The target was the BON domain-containing protein from Legionella.

Target sequence: MKKLCIPLLSLSLLAGCQSMSGFNSYGQSFAVNGDEQISNAVRTSFSENEILADAPIQVSSDHGVVTLSGYVKKIRQADVAEQIASRVNGVKTVENRIIIRK

Starting antibody Fv, with heavy (HC) and light (LC) chains each numbered sequentially: VH: QVQLVESGPGLVQPSQSLSITCTVSGFPFTSYGYHWVRQSPGKGLEWLGVIGIDGSTIYNAAFISRLSITKDNSKSQVFFKMNSLQPNDTAVYYCDREDQYVSVIDYWGQGTLVTVSA VL: DVLMTQSPLSLPVSLGDQASISCRSSQTLLDSKGDSLLEWYLQKPGQSPKLLIYKASHEDYGVPDRFSGSGSGTDFTLKISRVEAEDLGVYYCFQSRHLPLTFGGGTKLEIK

The two are predicted to dock like this:
């Protein structure tokens, strides 16, 4: 049994691959780690996204339950943030509490 | 800035093949899917097919027997080929980007007019 | 194929008016998460279509606040609270729930 990475259709992106690692092994330890490393990976992923990089989104993680809060101007920013967070290795669920402040 | 630019032949004779190249810039090519849509006065907007991030394709069943979509990640290009064109295939052809996160066509190319002579 | 029916075909307005455009699908557009996979596009004269709304009511980044979408399942509405000259053009609804993906026939928003 292998998880199939589904090609982009407007219906299937969420069923795609979820696999992120926080470390490398060349002279460094490798581990899949706890909530601070999850939160940092999520924040890093937001900083790399064009519409989220300057958005004031707060990230916390509790046993792999990631909470997103803060303010964005457009709902697309909140939707994209939720999807990015859900794909970070170690994230079990995303609770999206971002407020749309036009 | 996001750009998708279609380059096609303009005029095609009946029964010939159509090839269009979509050249992409201003965003990471390999992070998105690409749709082909055409627009004609008689039929409006018609969805033709899609190529996903992994290169998998889904075609509109009405066109599947004569349509091929491919891409070249190293050139940031998507290729559209349609065989056996007839005059009612005259349309503006668009290469469109599908966002990986919300799964929606969020940018359309400028379009290229293809006329199939009568 | 899912038939997408828009009304009216033409909507003449004065600047500053509210405008309302209807889209109806022949099948439900709800997915398993309860989202309605319905988009709205605006094609201004001489331009390619541009995304306004997805999931029936979610505004795209950069879309003015005067645009709003509503509806669920099979009946959808796009509203413009105060029409500006830059809003003129043809509005299309589009469904992404069922293959093949299908567009509505368009509604032309134009000056009286």

All structures and outcomes below were computed by a structure prediction model, and none was tested experimentally.

## Candidate 1

The LC Y54N + L101F variant was predicted to be less able to bind than its parent, the starting design. Framework residue LC Tyr54 had packed against target Arg76 and Asp79 and hydrogen-bonded to Asp79, whereas LC Leu101 in CDR-L3 had no stable contact. The candidate could not be placed reliably on the target. Asparagine's smaller packing surface was a plausible cause.

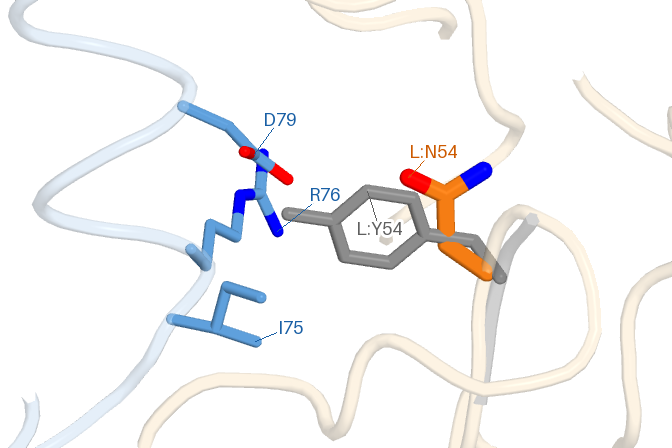
LC Y54N is overlaid on the parent's pose near target Ile75, Arg76 and Asp79, with the old side chain gray, the new one orange and target residues blue. Here and below, any dashes link polar atoms that lie close in one sampled model; only those that persist from model to model count as bonds in the text.

## Candidate 2

With HC Y32H + Y101S, the predicted hold on the target loosened. HC Tyr101 in CDR-H3 had lain against target Val80, Gln83, Ile84 and Arg87, along one helical face, while HC Tyr32 in CDR-H1 had no lasting contact. No dependable binding geometry emerged, probably because serine could not cover the surface occupied by the ring.

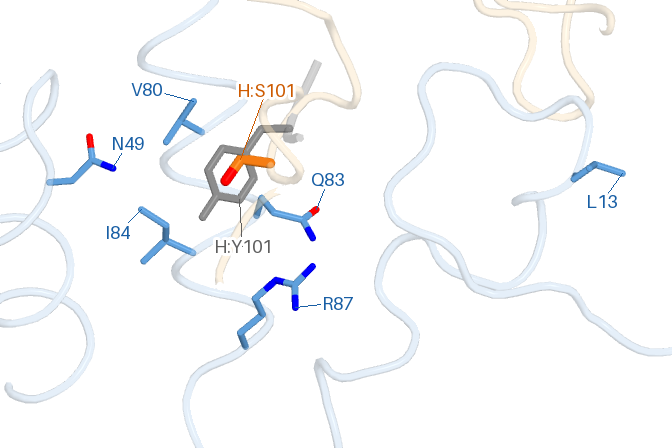
HC Y101S is shown with target residues including Val80, Gln83, Ile84 and Arg87.

## Candidate 3

Per the model, binding after HC I58K + LC D60N moved sharply upward. In CDR-L2, the salt bridge from LC Asp60 to target Arg76 became a hydrogen bond from the neutral asparagine. The pose shifted, and LC Glu59 gained a backbone-to-backbone hydrogen bond with Arg76. In CDR-H2, HC Ile58 had only grazed target Leu9, and lysine made no consistent contact. Better seating of CDR-L2 may have outweighed the lost charge pair, although neither substitution was tested alone. This candidate became the parent.

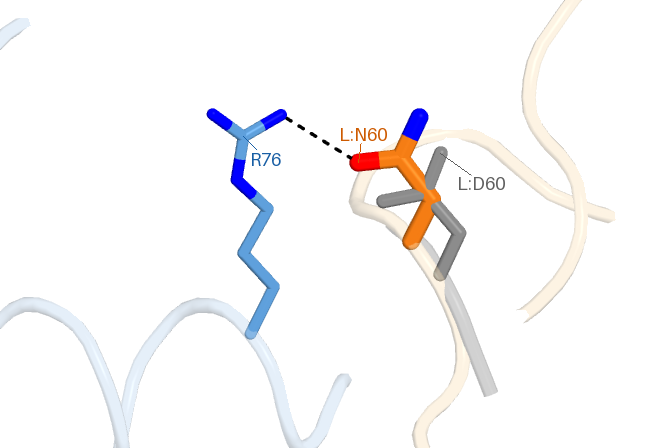
LC D60N is shown beside target Arg76.

## Candidate 4

Computed binding placed HC S103G + LC H58R below the parent. Like histidine, LC Arg58 packed against target Ile75, and it replaced a hydrogen bond to target Asp79 with a salt bridge. HC position 103 made no stable contact in either form. In the altered pose, HC Arg97 paired with target Glu50, but HC Asp106 also approached that acid, and packing was lost between LC Tyr54 and target Asp79 and between LC Tyr61 and target Lys74. The added salt bridges apparently did not offset these costs.

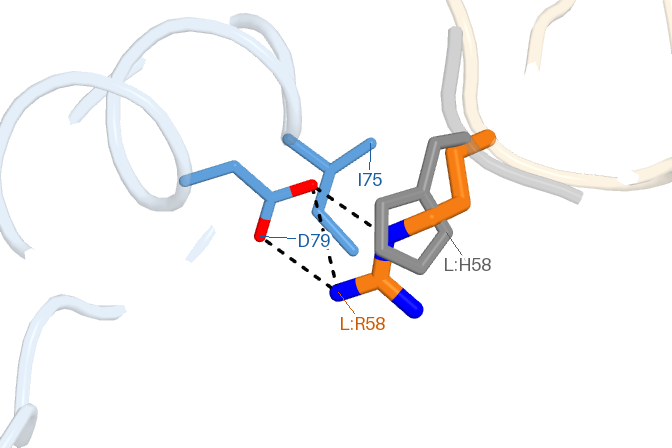
LC H58R is shown with target Ile75 and Asp79.

## Candidate 5

When HC Y101S + S103Y was applied, modelled binding weakened greatly. HC Ser101 retained only target Val80 from the patch that tyrosine had covered. The new HC Tyr103 hydrogen-bonded to target Arg87, where serine had made no steady contact, but the binder shifted and LC Tyr61 lost its packing on target Lys74. A ring two positions along the loop did not appear to replace the one at 101.

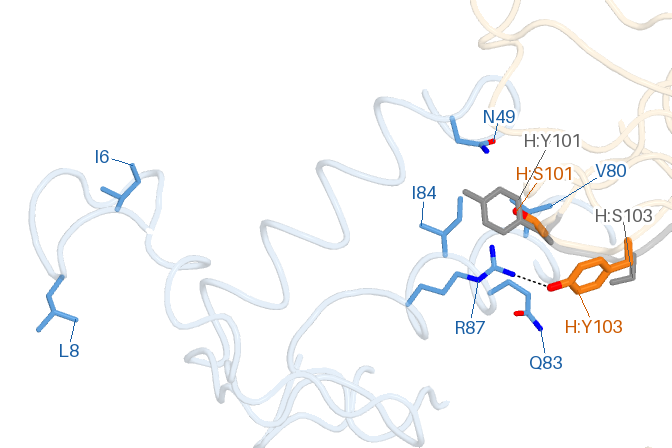
HC Y101S + S103Y is shown with target residues including Val80, Gln83, Ile84 and Arg87.

## Candidate 6

The HC Y101I + LC Y61R variant was expected to be far less able to bind. It removed both the HC Tyr101 ring from the target helix and the LC Tyr61 ring from target Ile51, Lys74 and Gln77. The model found no convincing placement. Isoleucine may have been too compact, and arginine may have been repelled by target Lys74 and Arg76.

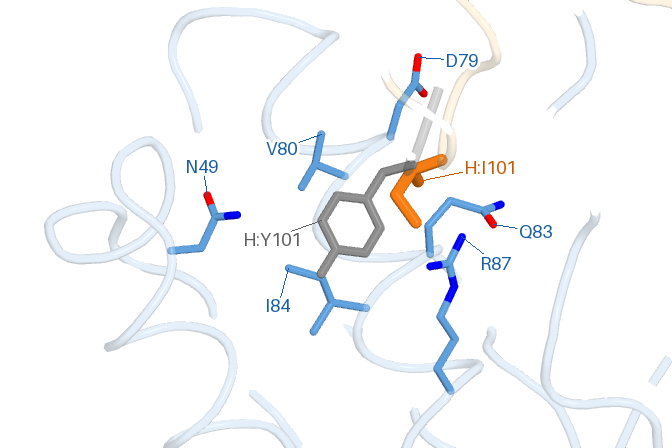
HC Y101I is overlaid on the parent's pose near target Val80, Gln83, Ile84 and Arg87.

## Candidate 7

With HC Y101V + D106E, the computed hold loosened markedly. HC Val101 touched target Asp79 and Val80 but no longer reached Gln83, Ile84 or Arg87. HC Glu106 kept the salt bridge to target Arg76 without the packing that aspartate had provided. As the binder moved, LC Asn60 gained packing on Arg76, but LC Glu59 and Val63 lost their backbone hydrogen bonds to target Arg76 and Lys74, respectively. Hydrophobicity alone therefore seemed insufficient at HC 101.

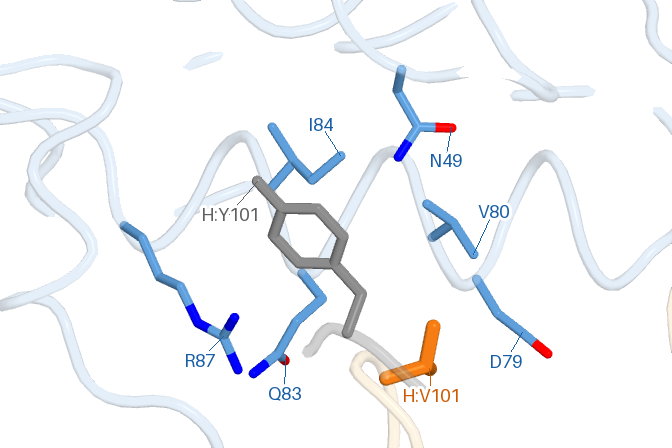
HC Y101V is shown with target residues including Asp79, Val80, Gln83, Ile84 and Arg87.

## Candidate 8

Predicted binding after HC G52N + LC F94S moved neither clearly up nor down. Neither position, in CDR-H2 and CDR-L3 respectively, engaged the target steadily before or after substitution, which was consistent with the neutral result. The parent was retained.

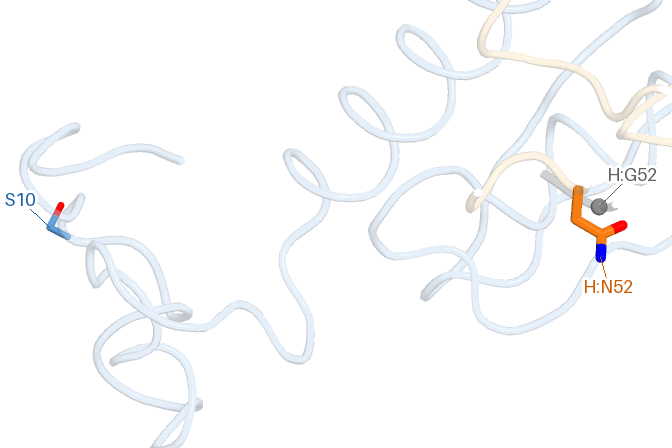
HC G52N is shown with target Ser10.

## Candidate 9

The prediction for LC Y54D + H98M placed it far below the parent. LC Asp54 formed a salt bridge with target Arg76, but it gave up tyrosine's packing and sat close to target Asp79, a like charge. LC position 98 remained out of steady contact. The rearranged complex gained contacts at target Glu50, while HC Tyr101 stopped packing on target Val80 and HC Asp106 on target Arg76. An acid seemed poorly suited to a site flanked by both charges.

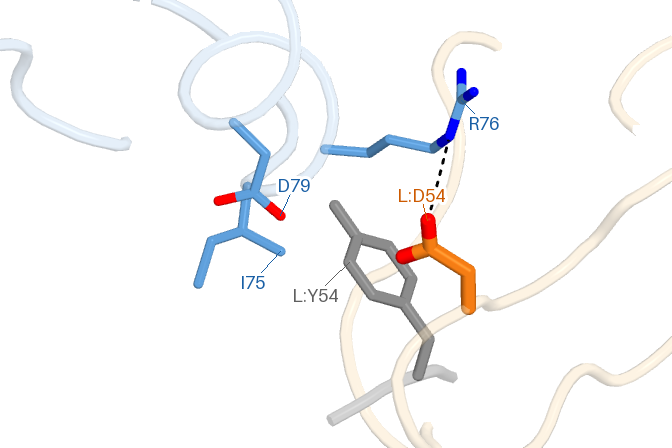
LC Y54D is shown with target Ile75, Arg76 and Asp79.

## Candidate 10

When HC E98D + LC R97F was applied, predicted binding weakened substantially. Neither position, in CDR-H3 and CDR-L3 respectively, had a persistent target contact before or after. The pose nevertheless changed, and LC Glu59 lost its salt bridge to target Lys102. The contacts did not explain so large a decline, and an indirect effect on loop shape was possible.

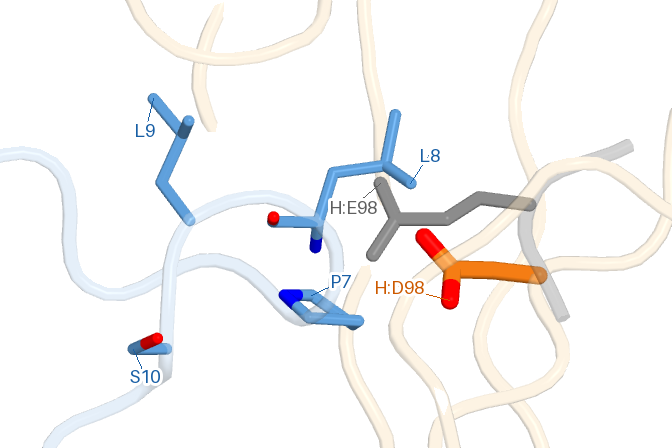
HC E98D is shown with target Pro7, Leu8, Leu9 and Ser10.

## Candidate 11

The LC Y54H + E59Q variant was predicted to be much less able to bind. LC Tyr54 had contacted target Arg76 and Asp79, and LC Glu59 had supplied a backbone bond to Arg76 and a salt bridge to target Lys102. The candidate's position on the target was uncertain. Glutamine could not form that salt bridge and histidine offered a smaller, more polar ring, so either might have contributed.

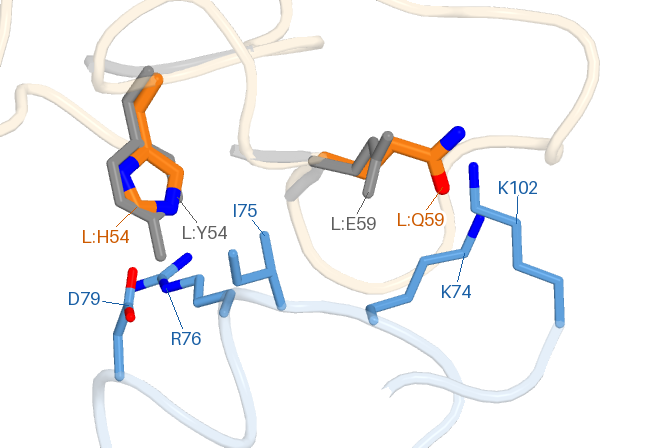
LC Y54H + E59Q is overlaid on the parent's pose near target Lys74, Ile75, Arg76, Asp79 and Lys102.

## Candidate 12

With HC I53L + LC Y61M, the modelled hold tightened. LC Met61 preserved tyrosine's packing on target Ile51, Lys74 and Gln77 and added Arg76, although the accompanying shift removed the backbone bond between LC Glu59 and Arg76. HC position 53 had no steady contact in parent or candidate. Flexible, uncharged methionine may have fitted well against the aliphatic parts of these side chains, but its contribution was not isolated. This candidate became the parent.

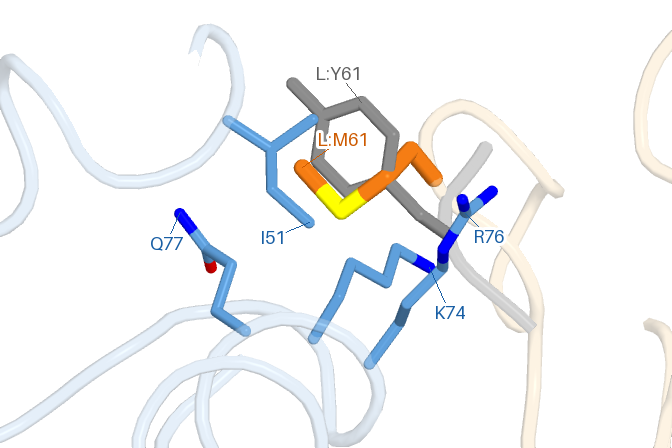
LC Y61M is shown with target Ile51, Lys74, Arg76 and Gln77.

## Candidate 13

Per the model, binding after HC T57K + LC Y54E moved steeply downward. LC Glu54 packed on target Ile75 and formed a salt bridge with Arg76, but lost tyrosine's contacts with Asp79. HC position 57 stayed out of regular contact. In the new pose, LC Lys33 and Lys55 paired with target Glu82 and Asp79, respectively, while HC Gln100 lost its hydrogen bonds to target Arg87. As with aspartate, an acid at LC 54 may have drawn the binder into a poorer arrangement.

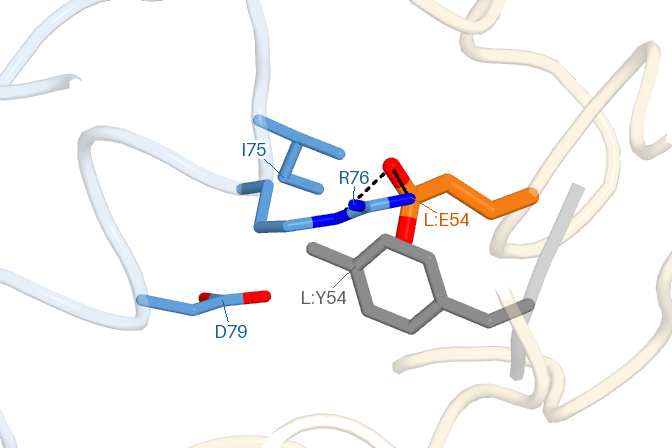
LC Y54E is shown with target Ile75, Arg76 and Asp79.

## Candidate 14

Computed binding placed LC Y54L + E59D above the parent. LC Leu54 kept the packing on target Arg76 but not the contacts with Asp79. The shorter LC Asp59 retained the salt bridge to target Lys102, added packing and a salt bridge at Lys74, and hydrogen-bonded to the backbones of Ile75 and Arg76. With the shift in pose, HC Tyr32 hydrogen-bonded to target Glu50 and HC Val102 packed on target Asp79. Against this, LC Met61 lost contact with Arg76 and HC Asp106 approached the like-charged Glu50. The richer network around LC Asp59 was a plausible source of the gain, though leucine may also have helped. Both substitutions were carried forward.

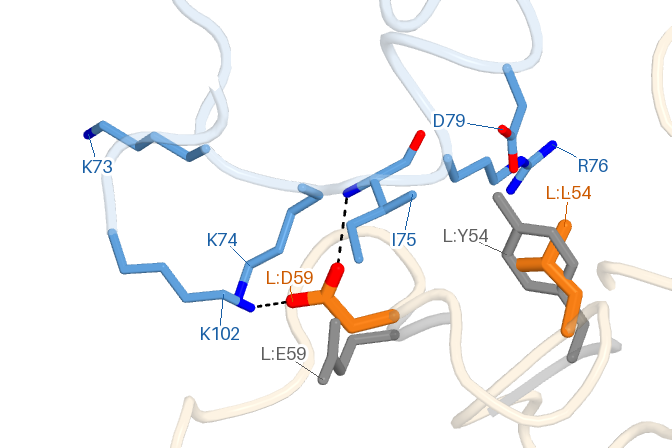
LC Y54L + E59D is shown with target residues including Lys74, Ile75, Arg76, Asp79 and Lys102.

## Candidate 15

When HC G52K + LC L54I was applied, predicted binding weakened sharply. LC Ile54 still packed on target Arg76, and HC Lys52, like glycine, made no stable contact. The binder shifted and HC Tyr32 lost its hydrogen bond to target Glu50. These small contact changes left the size of the decline unexplained. Isoleucine's branching near the backbone or lysine's bulk and charge could have been responsible.

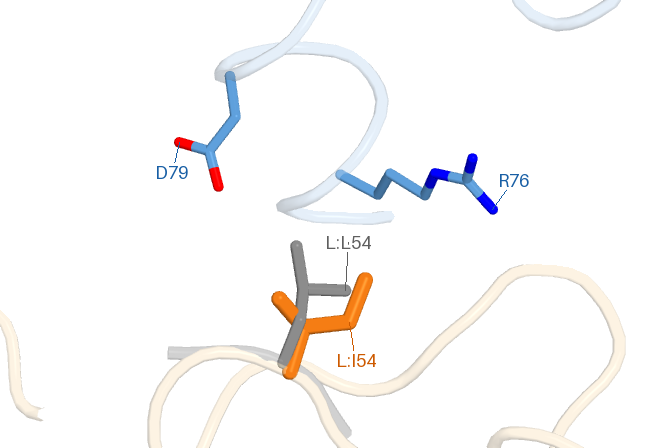
LC L54I is shown with target Arg76 and Asp79.

## Candidate 16

The HC R97D + V102A variant was expected to be far less able to bind. In the parent, HC Arg97 formed a salt bridge with target Glu50 despite lying near the like-charged Arg76, and HC Val102 packed on target Asp79 and Val80. No reliable complex was obtained. Charge reversal probably turned attraction to Glu50 into repulsion, while alanine offered less packing surface.

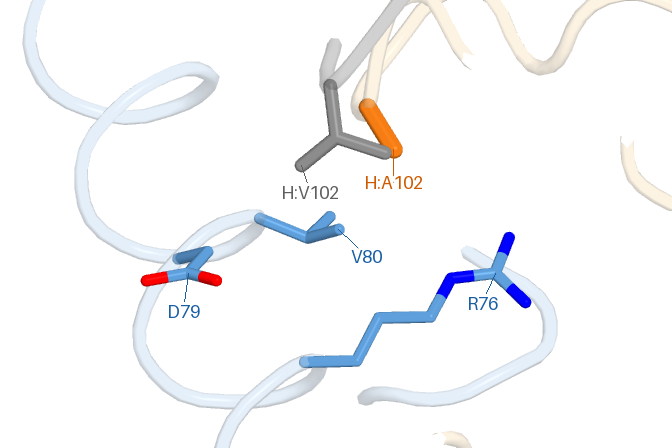
HC V102A is overlaid on the parent's pose near target Arg76, Asp79 and Val80.

## Final design and target preferences

Candidate 14 was the best design, with a confidently modelled interface and predicted binding far above that of the start. It carried HC I53L + I58K and LC Y54L + E59D + D60N + Y61M.

Final sequence: VH: QVQLVESGPGLVQPSQSLSITCTVSGFPFTSYGYHWVRQSPGKGLEWLGVIGLDGSTKYNAAFISRLSITKDNSKSQVFFKMNSLQPNDTAVYYCDREDQYVSVIDYWGQGTLVTVSA VL: DVLMTQSPLSLPVSLGDQASISCRSSQTLLDSKGDSLLEWYLQKPGQSPKLLILKASHDNMGVPDRFSGSGSGTDFTLKISRVEAEDLGVYYCFQSRHLPLTFGGGTKLEIK

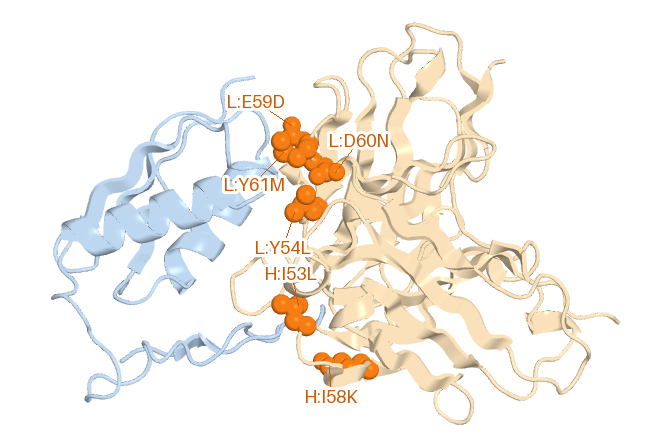
The final complex is shown with the target pale blue, the binder pale orange and side chains that differ from the start as orange spheres.

The predictions favored an interface built on CDR-H3 and on CDR-L2 with its neighboring framework, although paired substitutions left individual contributions uncertain. Target Arg76 was central, engaged by acids at HC 99 and 106, a neutral amide at LC 60 and leucine at LC 54. The adjoining helical surface favored a large aromatic side chain at HC 101, with HC Val102 packing alongside, HC Gln100 bonding to target Arg87, and LC His58 contacting target Ile75 and Asp79.

Target Lys74 and Lys102 were best matched by aspartates at LC 59 and 65, with methionine at LC 61 covering target Ile51, Lys74 and Gln77. At the edges, HC Arg97 and Tyr32 met target Glu50, and HC Leu53 and Gln100 packed on target Leu8.

The predictions disfavored candidates with smaller side chains at HC 101, an acid at HC 97, arginine at LC 58 or 61, or a neutral amide at LC 59. At LC 54, candidates with acids, asparagine, histidine or isoleucine all fell below their parents. New salt bridges repeatedly failed to improve predicted binding when existing packing or hydrogen bonds were lost.